The target is a cyclophilin-like fold protein from an uncultured Cohaesibacter species. The site considered here combines a largely aliphatic strand and helix near its N-terminus with a patch of aromatic and polar residues on strands and loops further along the chain.

The target sequence is: MNIISPGLIVLQRDIAILRKATERSSWGWLRPCLPAPSTACLRLFQIWDNQIMSAKAATRLLITVGNETVSALLDDTPSGRAFAAMMPLVLTLSDYSQTEKVADLPGQLTTDGAPRSHAASIGDITYYAPWGNLAIFYKPFPSARGLVRLGRIEGSLSPLLASGAYQAHLEIAPTNS

The starting design is a 79-residue minibinder: EEETIVFEYETSNPELRYAVRKGIDNNIEKLLESEEDLERYLEKLKRAFRKFFNVDVEVEEWEEGGEIRARITFRPRSQ

Predicted starting complex, target first:
């Protein structure tokens, strides 16, 4: 009778059994190096680039899976900017709970100034702060503490809806393409 | 040679259940690699749950039938 609080008890016992991953990925990833950008007309483009950048344009992210690419707009928030600063990334996305695609991040993101909770909409790119993972939702999710919106997929999610685990290449969109 | 870790947790709070399960799934390969990685996960869980859910987490570990068992208990923090 010592440790159970009255009135709080509908105890549900969940037992999660972990199995050792039996699959050992030995496949190398072969990404061709991008050619070095041309620097021939740096003077003229600097003037034009300053005007574009000073317009406070939204940061656009490109996510490539296989031969398909989707774009996303990242929020101009401390968390969104910190996520943008991690690019480029190669992430292994996998399905979680049939609601979201998740991946580990190489580091933690600041949550300064973020709301305490967020209810995810379809297409939201989020950070789940309790565990520091990225989550891209393809179904709505009720408000959850520690979920922080980073941005949103533009257009179709279909390239991200592949089953199983897959690699995704994330990079900031070039300003002149 | 396979190692099994069994997590037991009891809570009526769906946010805590989601967060525990998500943490296990996100760290599954590390949790199987070493006892140090399991302890690091459990410390991270305690800190995250105190910070985001205002609960203290107690963990009891033991071995049973060749399986490592971890029982996770949640205590609301006193004010």
């Amino acid at each position: 009778m010592n440790i159970i609080s009255p009135g709080l008890i509908v105890l549900q016992r969940d037992i999660a059994i972990l199995r050792k991953a039996t699959e050992r990925s030995s496949w190398g990833w072969l990404r061709p190096c991008l050619p070095a950008p041309s620097t021939a007309c740096l003077r003229l483009f600097q003037i034009w680039d300053n005007q574009i950048m000073s317009a406070k344009a939204a940061t656009r992210l490109l996510i490539t899976v296989g031969n398909e690419t989707v774009s996303a707009l990242l929020d101009d928030t401390p968390s969104g900017r910190a996520f943008a600063a991690m690019m480029p990334l190669v992430l292994t996305l996998s399905d979680y709970s049939q609601t979201e695609k998740v991946a580990d991040l190489p580091g933690q993101l600041t949550t300064d100034g973020a709301p305490r909770s967020h209810a995810a909409s379809i297409g939201d790119i989020t950070y789940y702060a309790p565990w520091g993972n990225l989550a891209i939702f393809y179904k709505p999710f009720p408000s959850a503490r520690g979920l922080v919106r980073l941005g949103r997929i533009e257009g179709s999610l279909s390239p991200l809806l592949a089953s199983g685990a897959y690699q995704a290449h994330l990079e900031i969109a070039p300003t002149n393409s | 040679e396979e190692e099994t870790i069994v997590f037991e947790y009891e809570t009526s709070n769906p946010e805590l259940r989601y967060a525990v399960r998500k943490g296990i799934d996100n760290n599954i390969e590390k949790l199987l690699e070493s006892e140090e990685d399991l302890e690091r996960y459990l410390e991270k869980l305690k800190r995250a749950f105190r910070k985001f859910f205002n609960v203290d987490v107690e963990v009891e570990e033991w071995e049973e039938g060749g399986e490592i068992r971890a029982r996770i208990t949640f205590r609301p923090r006193s004010q």

All structures and outcomes described here are computed predictions, and none is a measurement. Each design is made from the running best, initially the starting design, and compared with it. Mutations are carried forward only when they improve on it.

Applied to this binder, E1→Y/I5→L/T11→I/D25→E is predicted to be detrimental to binding the target. Binder positions 1 and 11 lie in loops, 5 in the first strand and 25 in the first helix. Neither the starting design nor the variant can be placed reliably on the target, so there are no contacts to explain the decline.

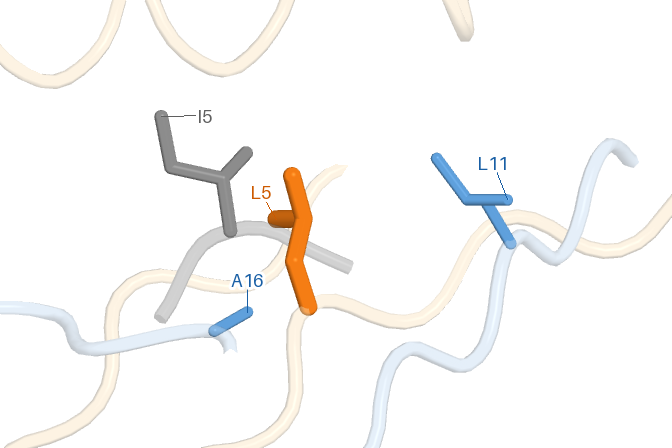
I5→L near target L11 and A16, with the old binder laid onto the new pose; in close-ups the old side chain is gray, the new one orange and target residues blue. Dashes in these pictures mark polar contacts in a single prediction; the discussion ignores those that don't recur across predictions.

Relative to the running best, Y18→K makes the predicted interaction with the target weaker. An aromatic ring in the binder's first helix gives way to a flexible, positively charged chain. The binding geometry is uncertain both before and after, which leaves the cause open.

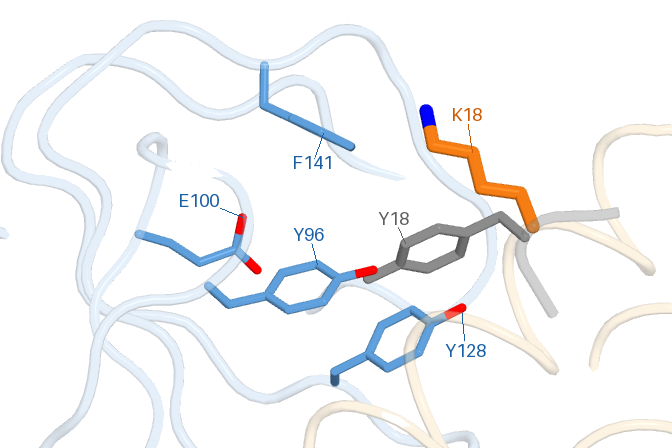
Y18→K with target Y96, E100, Y128 and F141.

When I28→K is introduced, the modelled complex with the target is tighter. The binder now takes up a credible position, with K28 of its first helix lying against target L18. Lysine can offer its methylene groups to a leucine while keeping its charge in water, which may suit a partly exposed position. This design becomes the running best.

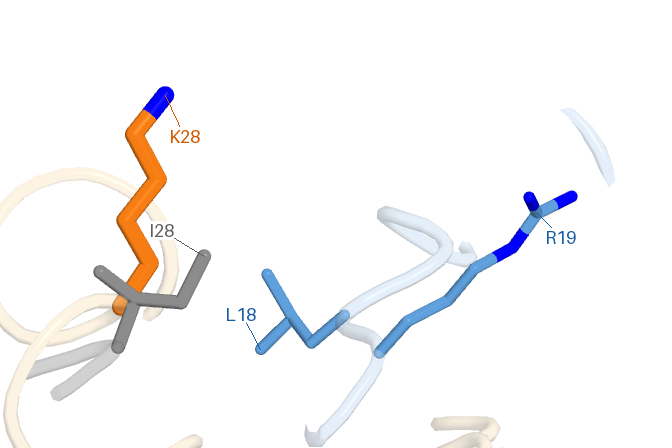
I28→K with target L18 and R19.

The E3→Q/G23→D/A48→T/P76→H variant is set against the running best, and its predicted binding is far inferior. Beforehand, binder E3 in the first strand grazes target L18, R19 and K20, G23 in the first helix grazes target W131, and A48 in the second helix rests on target P130. P76, in the third strand, has no lasting contact. Afterwards no dependable arrangement remains. Aspartate may crowd the tryptophan, or threonine may be too polar for the proline, but the mutations cannot be judged separately. All are discarded.

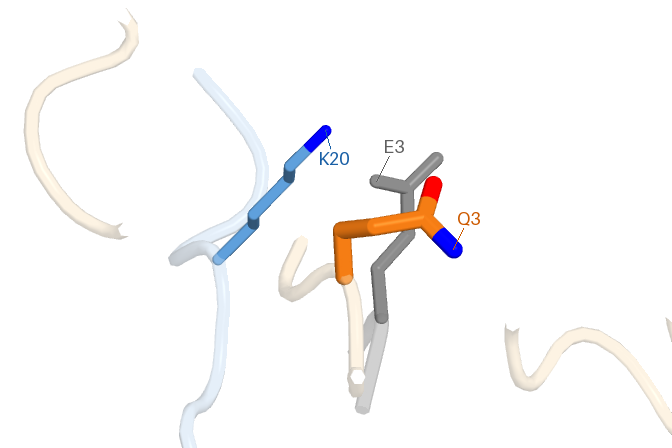
E3→Q near target K20, with the variant laid onto the earlier design's pose.

Applied to the running best, S12→D/I24→F/E35→L/A48→I is predicted to be highly beneficial for binding. In the first helix, I24 only skims target A16 and L18, whereas F24 lies against I9 on the target's strand. In the second helix, I48 keeps the alanine's contact with target P130 and also reaches W131. Binder positions 12, in a loop, and 35, in the second helix, have no consistent target partner before or after. Fuller hydrophobic packing on both parts of the site is a plausible explanation, although no mutation is tested alone. All four join K28 in the running best.

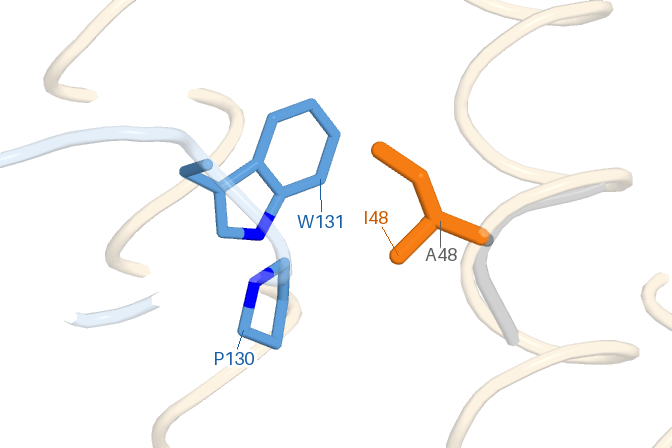
A48→I with target P130 and W131, the old binder laid onto the new pose.

Relative to this new running best, A19→S weakens the computed interaction. Binder A19, in the first helix, has a backbone hydrogen bond to target W131. Serine keeps it and adds hydrogen bonding to target Y128 and W131, so the contacts alone do not explain the loss. One possibility is that stripping water from the hydroxyl costs more than the new bonds return. Alanine stays.

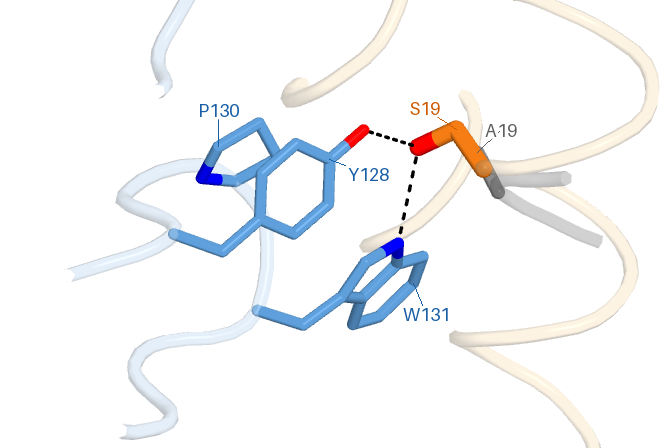
A19→S with target Y128, P130 and W131.

When E2→Q/N13→D/Y18→E/L35→H is introduced, the complex is expected to be much weaker. Several new contacts appear. In the binder's loops, Q2 hydrogen-bonds to target Q12, which E2 only brushes, and D13 forms a salt bridge with target R145. H35 lies against target K20 and bonds to the backbone of K20 and A21. However, binder Y18 nestles against target Y96, Y128 and F141 and hydrogen-bonds to E100, and glutamate preserves none of this.

The binder also moves. Its K22 trades contacts with target Y96 and W131 for a salt bridge to E100, its D25 loses a hydrogen bond to target Y96, and its F24 and N27 gain packing on target L11 and W131, respectively. Loss of the tyrosine is a likely contributor, though this design does not isolate it. The set is dropped.

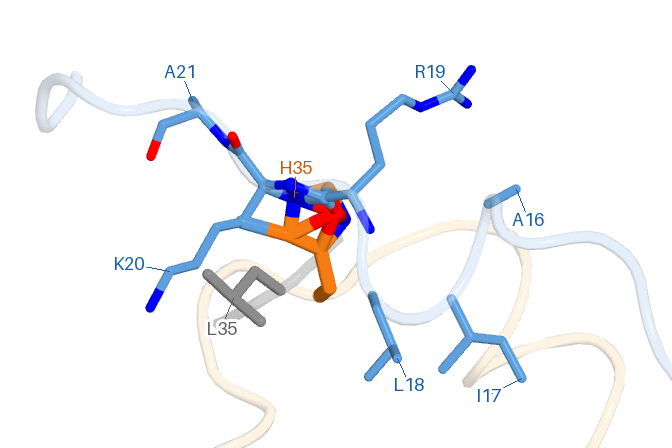
L35→H with target A16 through A21, the old binder laid onto the new pose.

Set against the running best, the V6→Y variant shows inferior predicted binding. Valine in the binder's first strand packs against target L8, while tyrosine makes only glancing contact with target I9, and the binder shifts. A compact, β-branched residue suits a strand, and the much larger ring may not fit the same space.

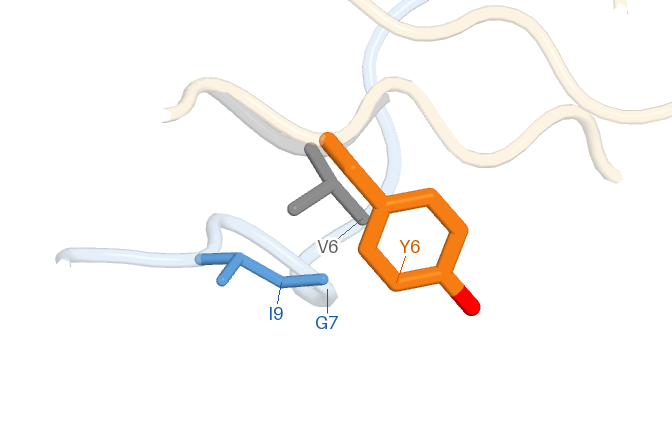
V6→Y with target G7 and I9, the old binder laid onto the new pose.

Applied to this binder, T4→D is predicted to be detrimental to binding. Threonine in the first strand lightly touches target V10, L11 and Q12. Aspartate sits more closely against V10 in an altered pose. Closer contact need not be favorable, since a carboxylate is a poor partner for valine, and aspartate's low preference for strands may add to the cost.

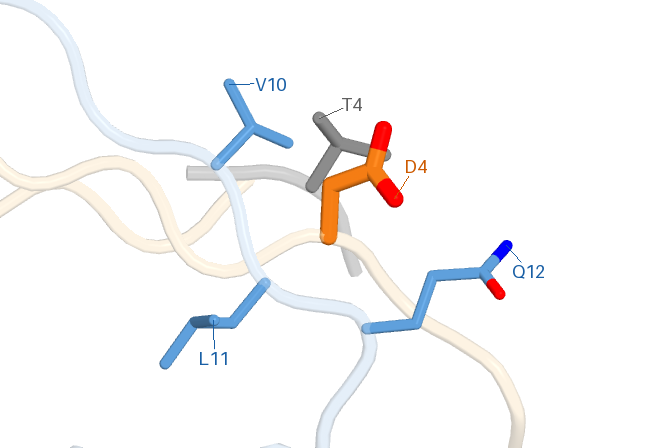
T4→D with target V10, L11 and Q12.

Relative to the running best, E8→I makes the modelled interaction neither appreciably stronger nor weaker. Glutamate in the first strand lies against target L8, and isoleucine has no persistent contact. That packing appears to be dispensable, or else isoleucine's preference for strands offsets its loss. E8 is retained.

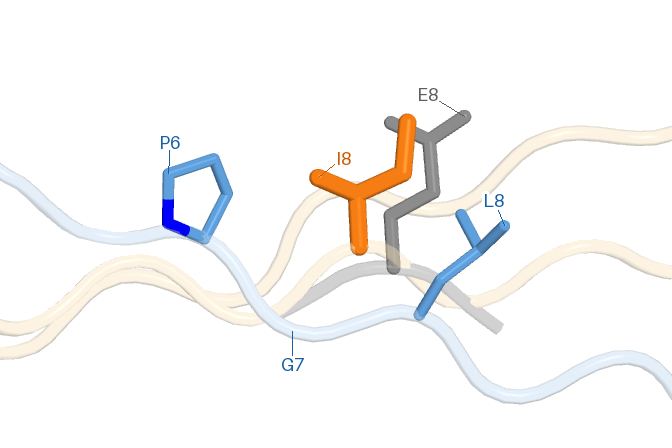
E8→I with target P6, G7 and L8.

When E8→P is introduced, the predicted complex is far weaker. The binder no longer has a well-defined place on the target. Since isoleucine gives up the contact with target L8 at little cost, the likelier cause is the backbone. Proline lacks an amide hydrogen and restricts the chain's angles, which could distort the binder's first strand where it pairs with the target's.

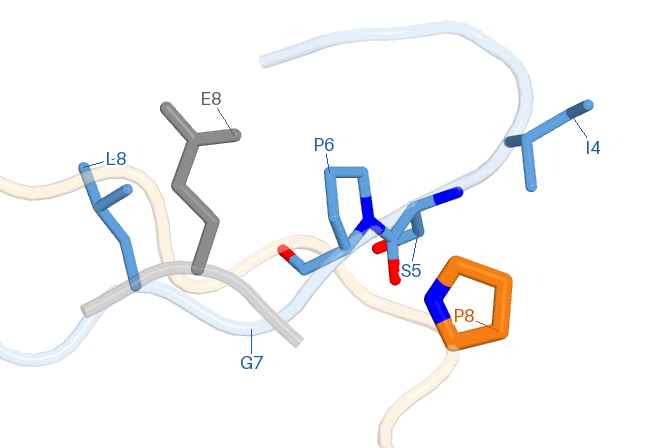
E8→P with target I4 through L8, the variant laid onto the earlier design's pose.

The T4→I variant is compared with the running best, and its computed binding is inferior. The threonine's light contacts along the target strand give way to packing on target Q12. The binder shifts, and its N26 gains a hydrogen bond to target N133. These gains do not account for the result. As both aspartate and isoleucine move the binder and fare worse, threonine's small, neutral but polar side chain may be the better match here.

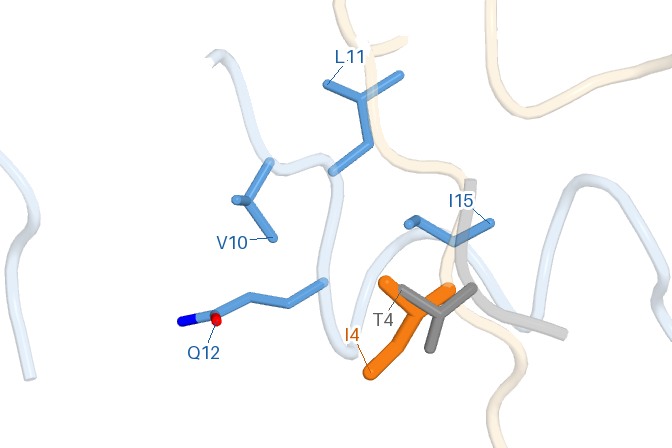
T4→I with target V10, L11, Q12 and I15, the old binder laid onto the new pose.

Applied to this binder, F7→L is predicted to impair binding. F7, in the first strand, shares a main-chain hydrogen bond with target I9. With leucine the pose changes, leaving only faint contact with target I9, V10 and I15. Leucine has the same backbone groups, so the ring probably helps hold the strand where that bond can form.

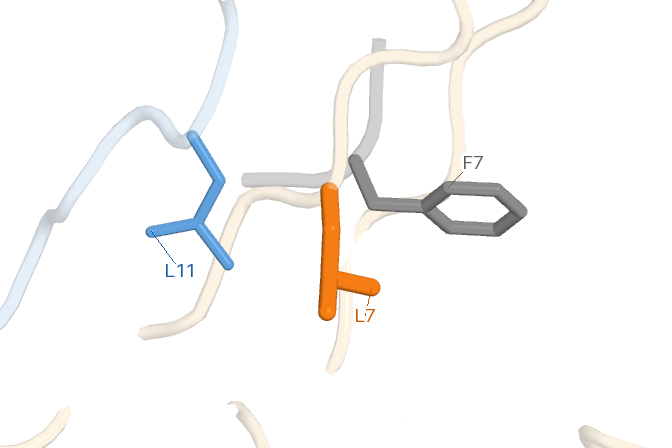
F7→L near target L11, the old binder laid onto the new pose.

Relative to the running best, F52→D makes the predicted interaction much weaker. From the second helix, the phenylalanine covers target A129, P130 and G146, and with aspartate the binder cannot be positioned with confidence. These loop residues offer a surface suited to a flat nonpolar ring, with no side chain to compensate a buried charge. Lost packing and the cost of desolvation may both contribute.

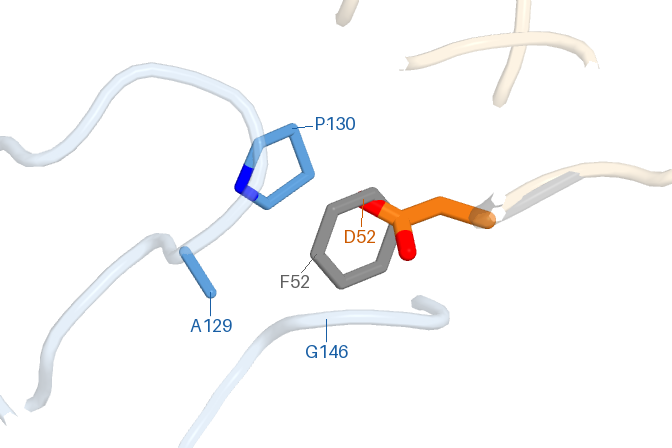
F52→D with target A129, P130 and G146, the variant laid onto the earlier design's pose.

When Y18→R is introduced, the modelled complex is far weaker. The tyrosine's packing against target Y96, Y128 and F141 and its hydrogen bond to E100 give way to an uncertain pose. Arginine could in principle pair with the glutamate and stack on the rings, yet it does not substitute. Together with the earlier lysine design and the mixed design containing glutamate, this suggests a need for a neutral aromatic ring with a polar tip.

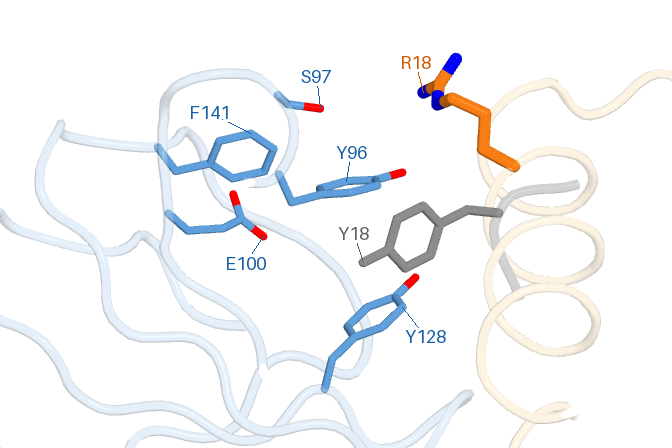
Y18→R with target Y96, S97, E100, Y128 and F141.

Set against the running best, the E15→K variant has greatly inferior predicted binding. Binder E15, in the first helix, rests against target A144 and R145, forming a salt bridge with the arginine and a hydrogen bond to its backbone. With lysine, no reliable pose emerges. The reversal removes a hydrogen-bond acceptor and would bring like charges together, which probably explains the loss.

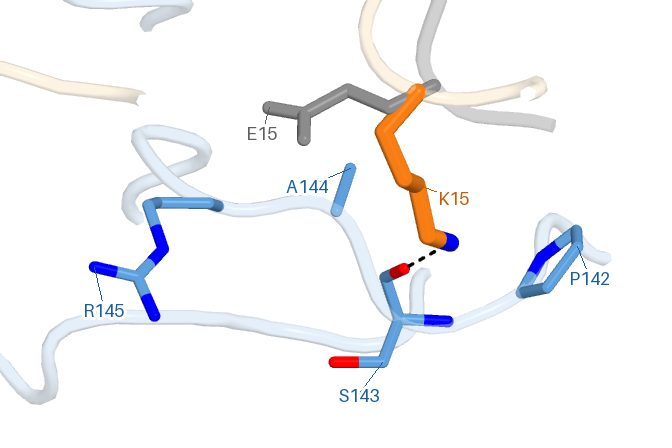
E15→K with target P142, S143, A144 and R145.

Applied to this binder, L31→I is predicted to be beneficial for binding. Leucine in the first helix packs against target L11, while isoleucine only brushes it. Reduced contact does not itself explain the gain, though the different branching may let neighboring side chains settle more comfortably. The mutation is kept.

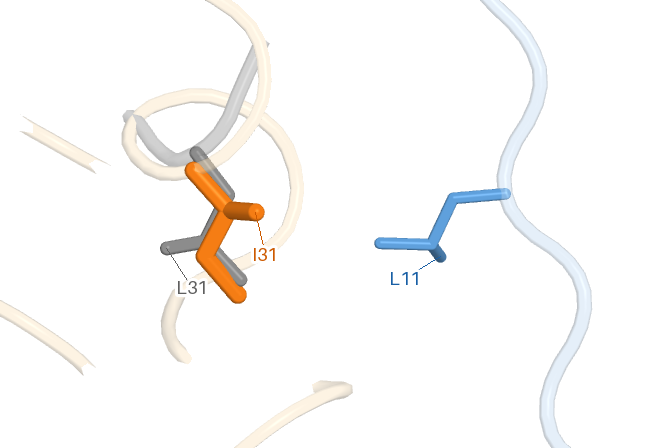
L31→I with target L11.

The best design overall carries S12→D/I24→F/I28→K/L31→I/E35→L/A48→I. It has a confidently modelled interface and is predicted to bind far better than the starting design.

Its sequence is: EEETIVFEYETDNPELRYAVRKGFDNNKEKILESLEDLERYLEKLKRIFRKFFNVDVEVEEWEEGGEIRARITFRPRSQ

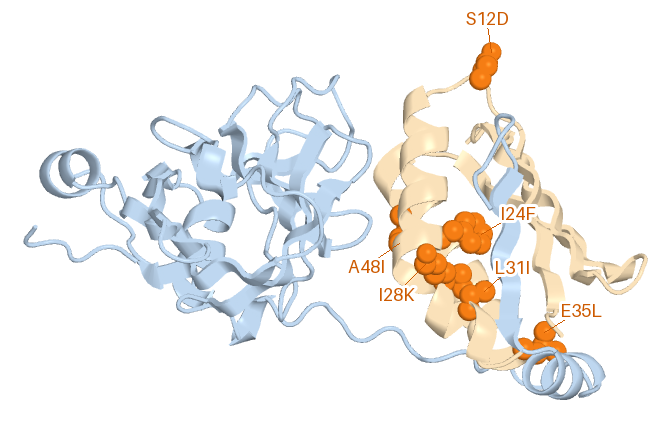
The whole final complex, with the target pale blue, the binder pale orange and side chains that differ from the start as orange spheres.

The predictions favor a binder that engages both parts of the site. At the target's N-terminal strand, they favor backbone pairing, with binder I5, F7 and Y9 bonded to target L11, I9 and G7, respectively. Along this binder strand, threonine is preferred at 4, compact valine at 6 and an aromatic ring at 7, while position 8 accepts glutamate or isoleucine. The first helix adds nonpolar cover, with F24 on target I9, K28 now on target L11, and L32 on target L11 and L18. Lysine is favored over isoleucine at 28, and isoleucine over leucine at 31.

At the aromatic patch and its loops, the strongest predicted preferences are for binder tyrosine at 18, among target Y96, Y128, F141 and E100; glutamate at 15, facing target R145; and phenylalanine at 52, over target A129, P130 and G146. Alanine is preferred to serine at 19. Binder K22, Y41, K44, L45 and I48 surround target W131, although the first four are untested and I48, like F24, is supported only as part of a group. The predictions argue against proline in the pairing strand, a bulky ring at 6, a positive charge at 15 and charged replacements for the rings at 18 and 52, and they give no support to adding polar contacts at the expense of this packing.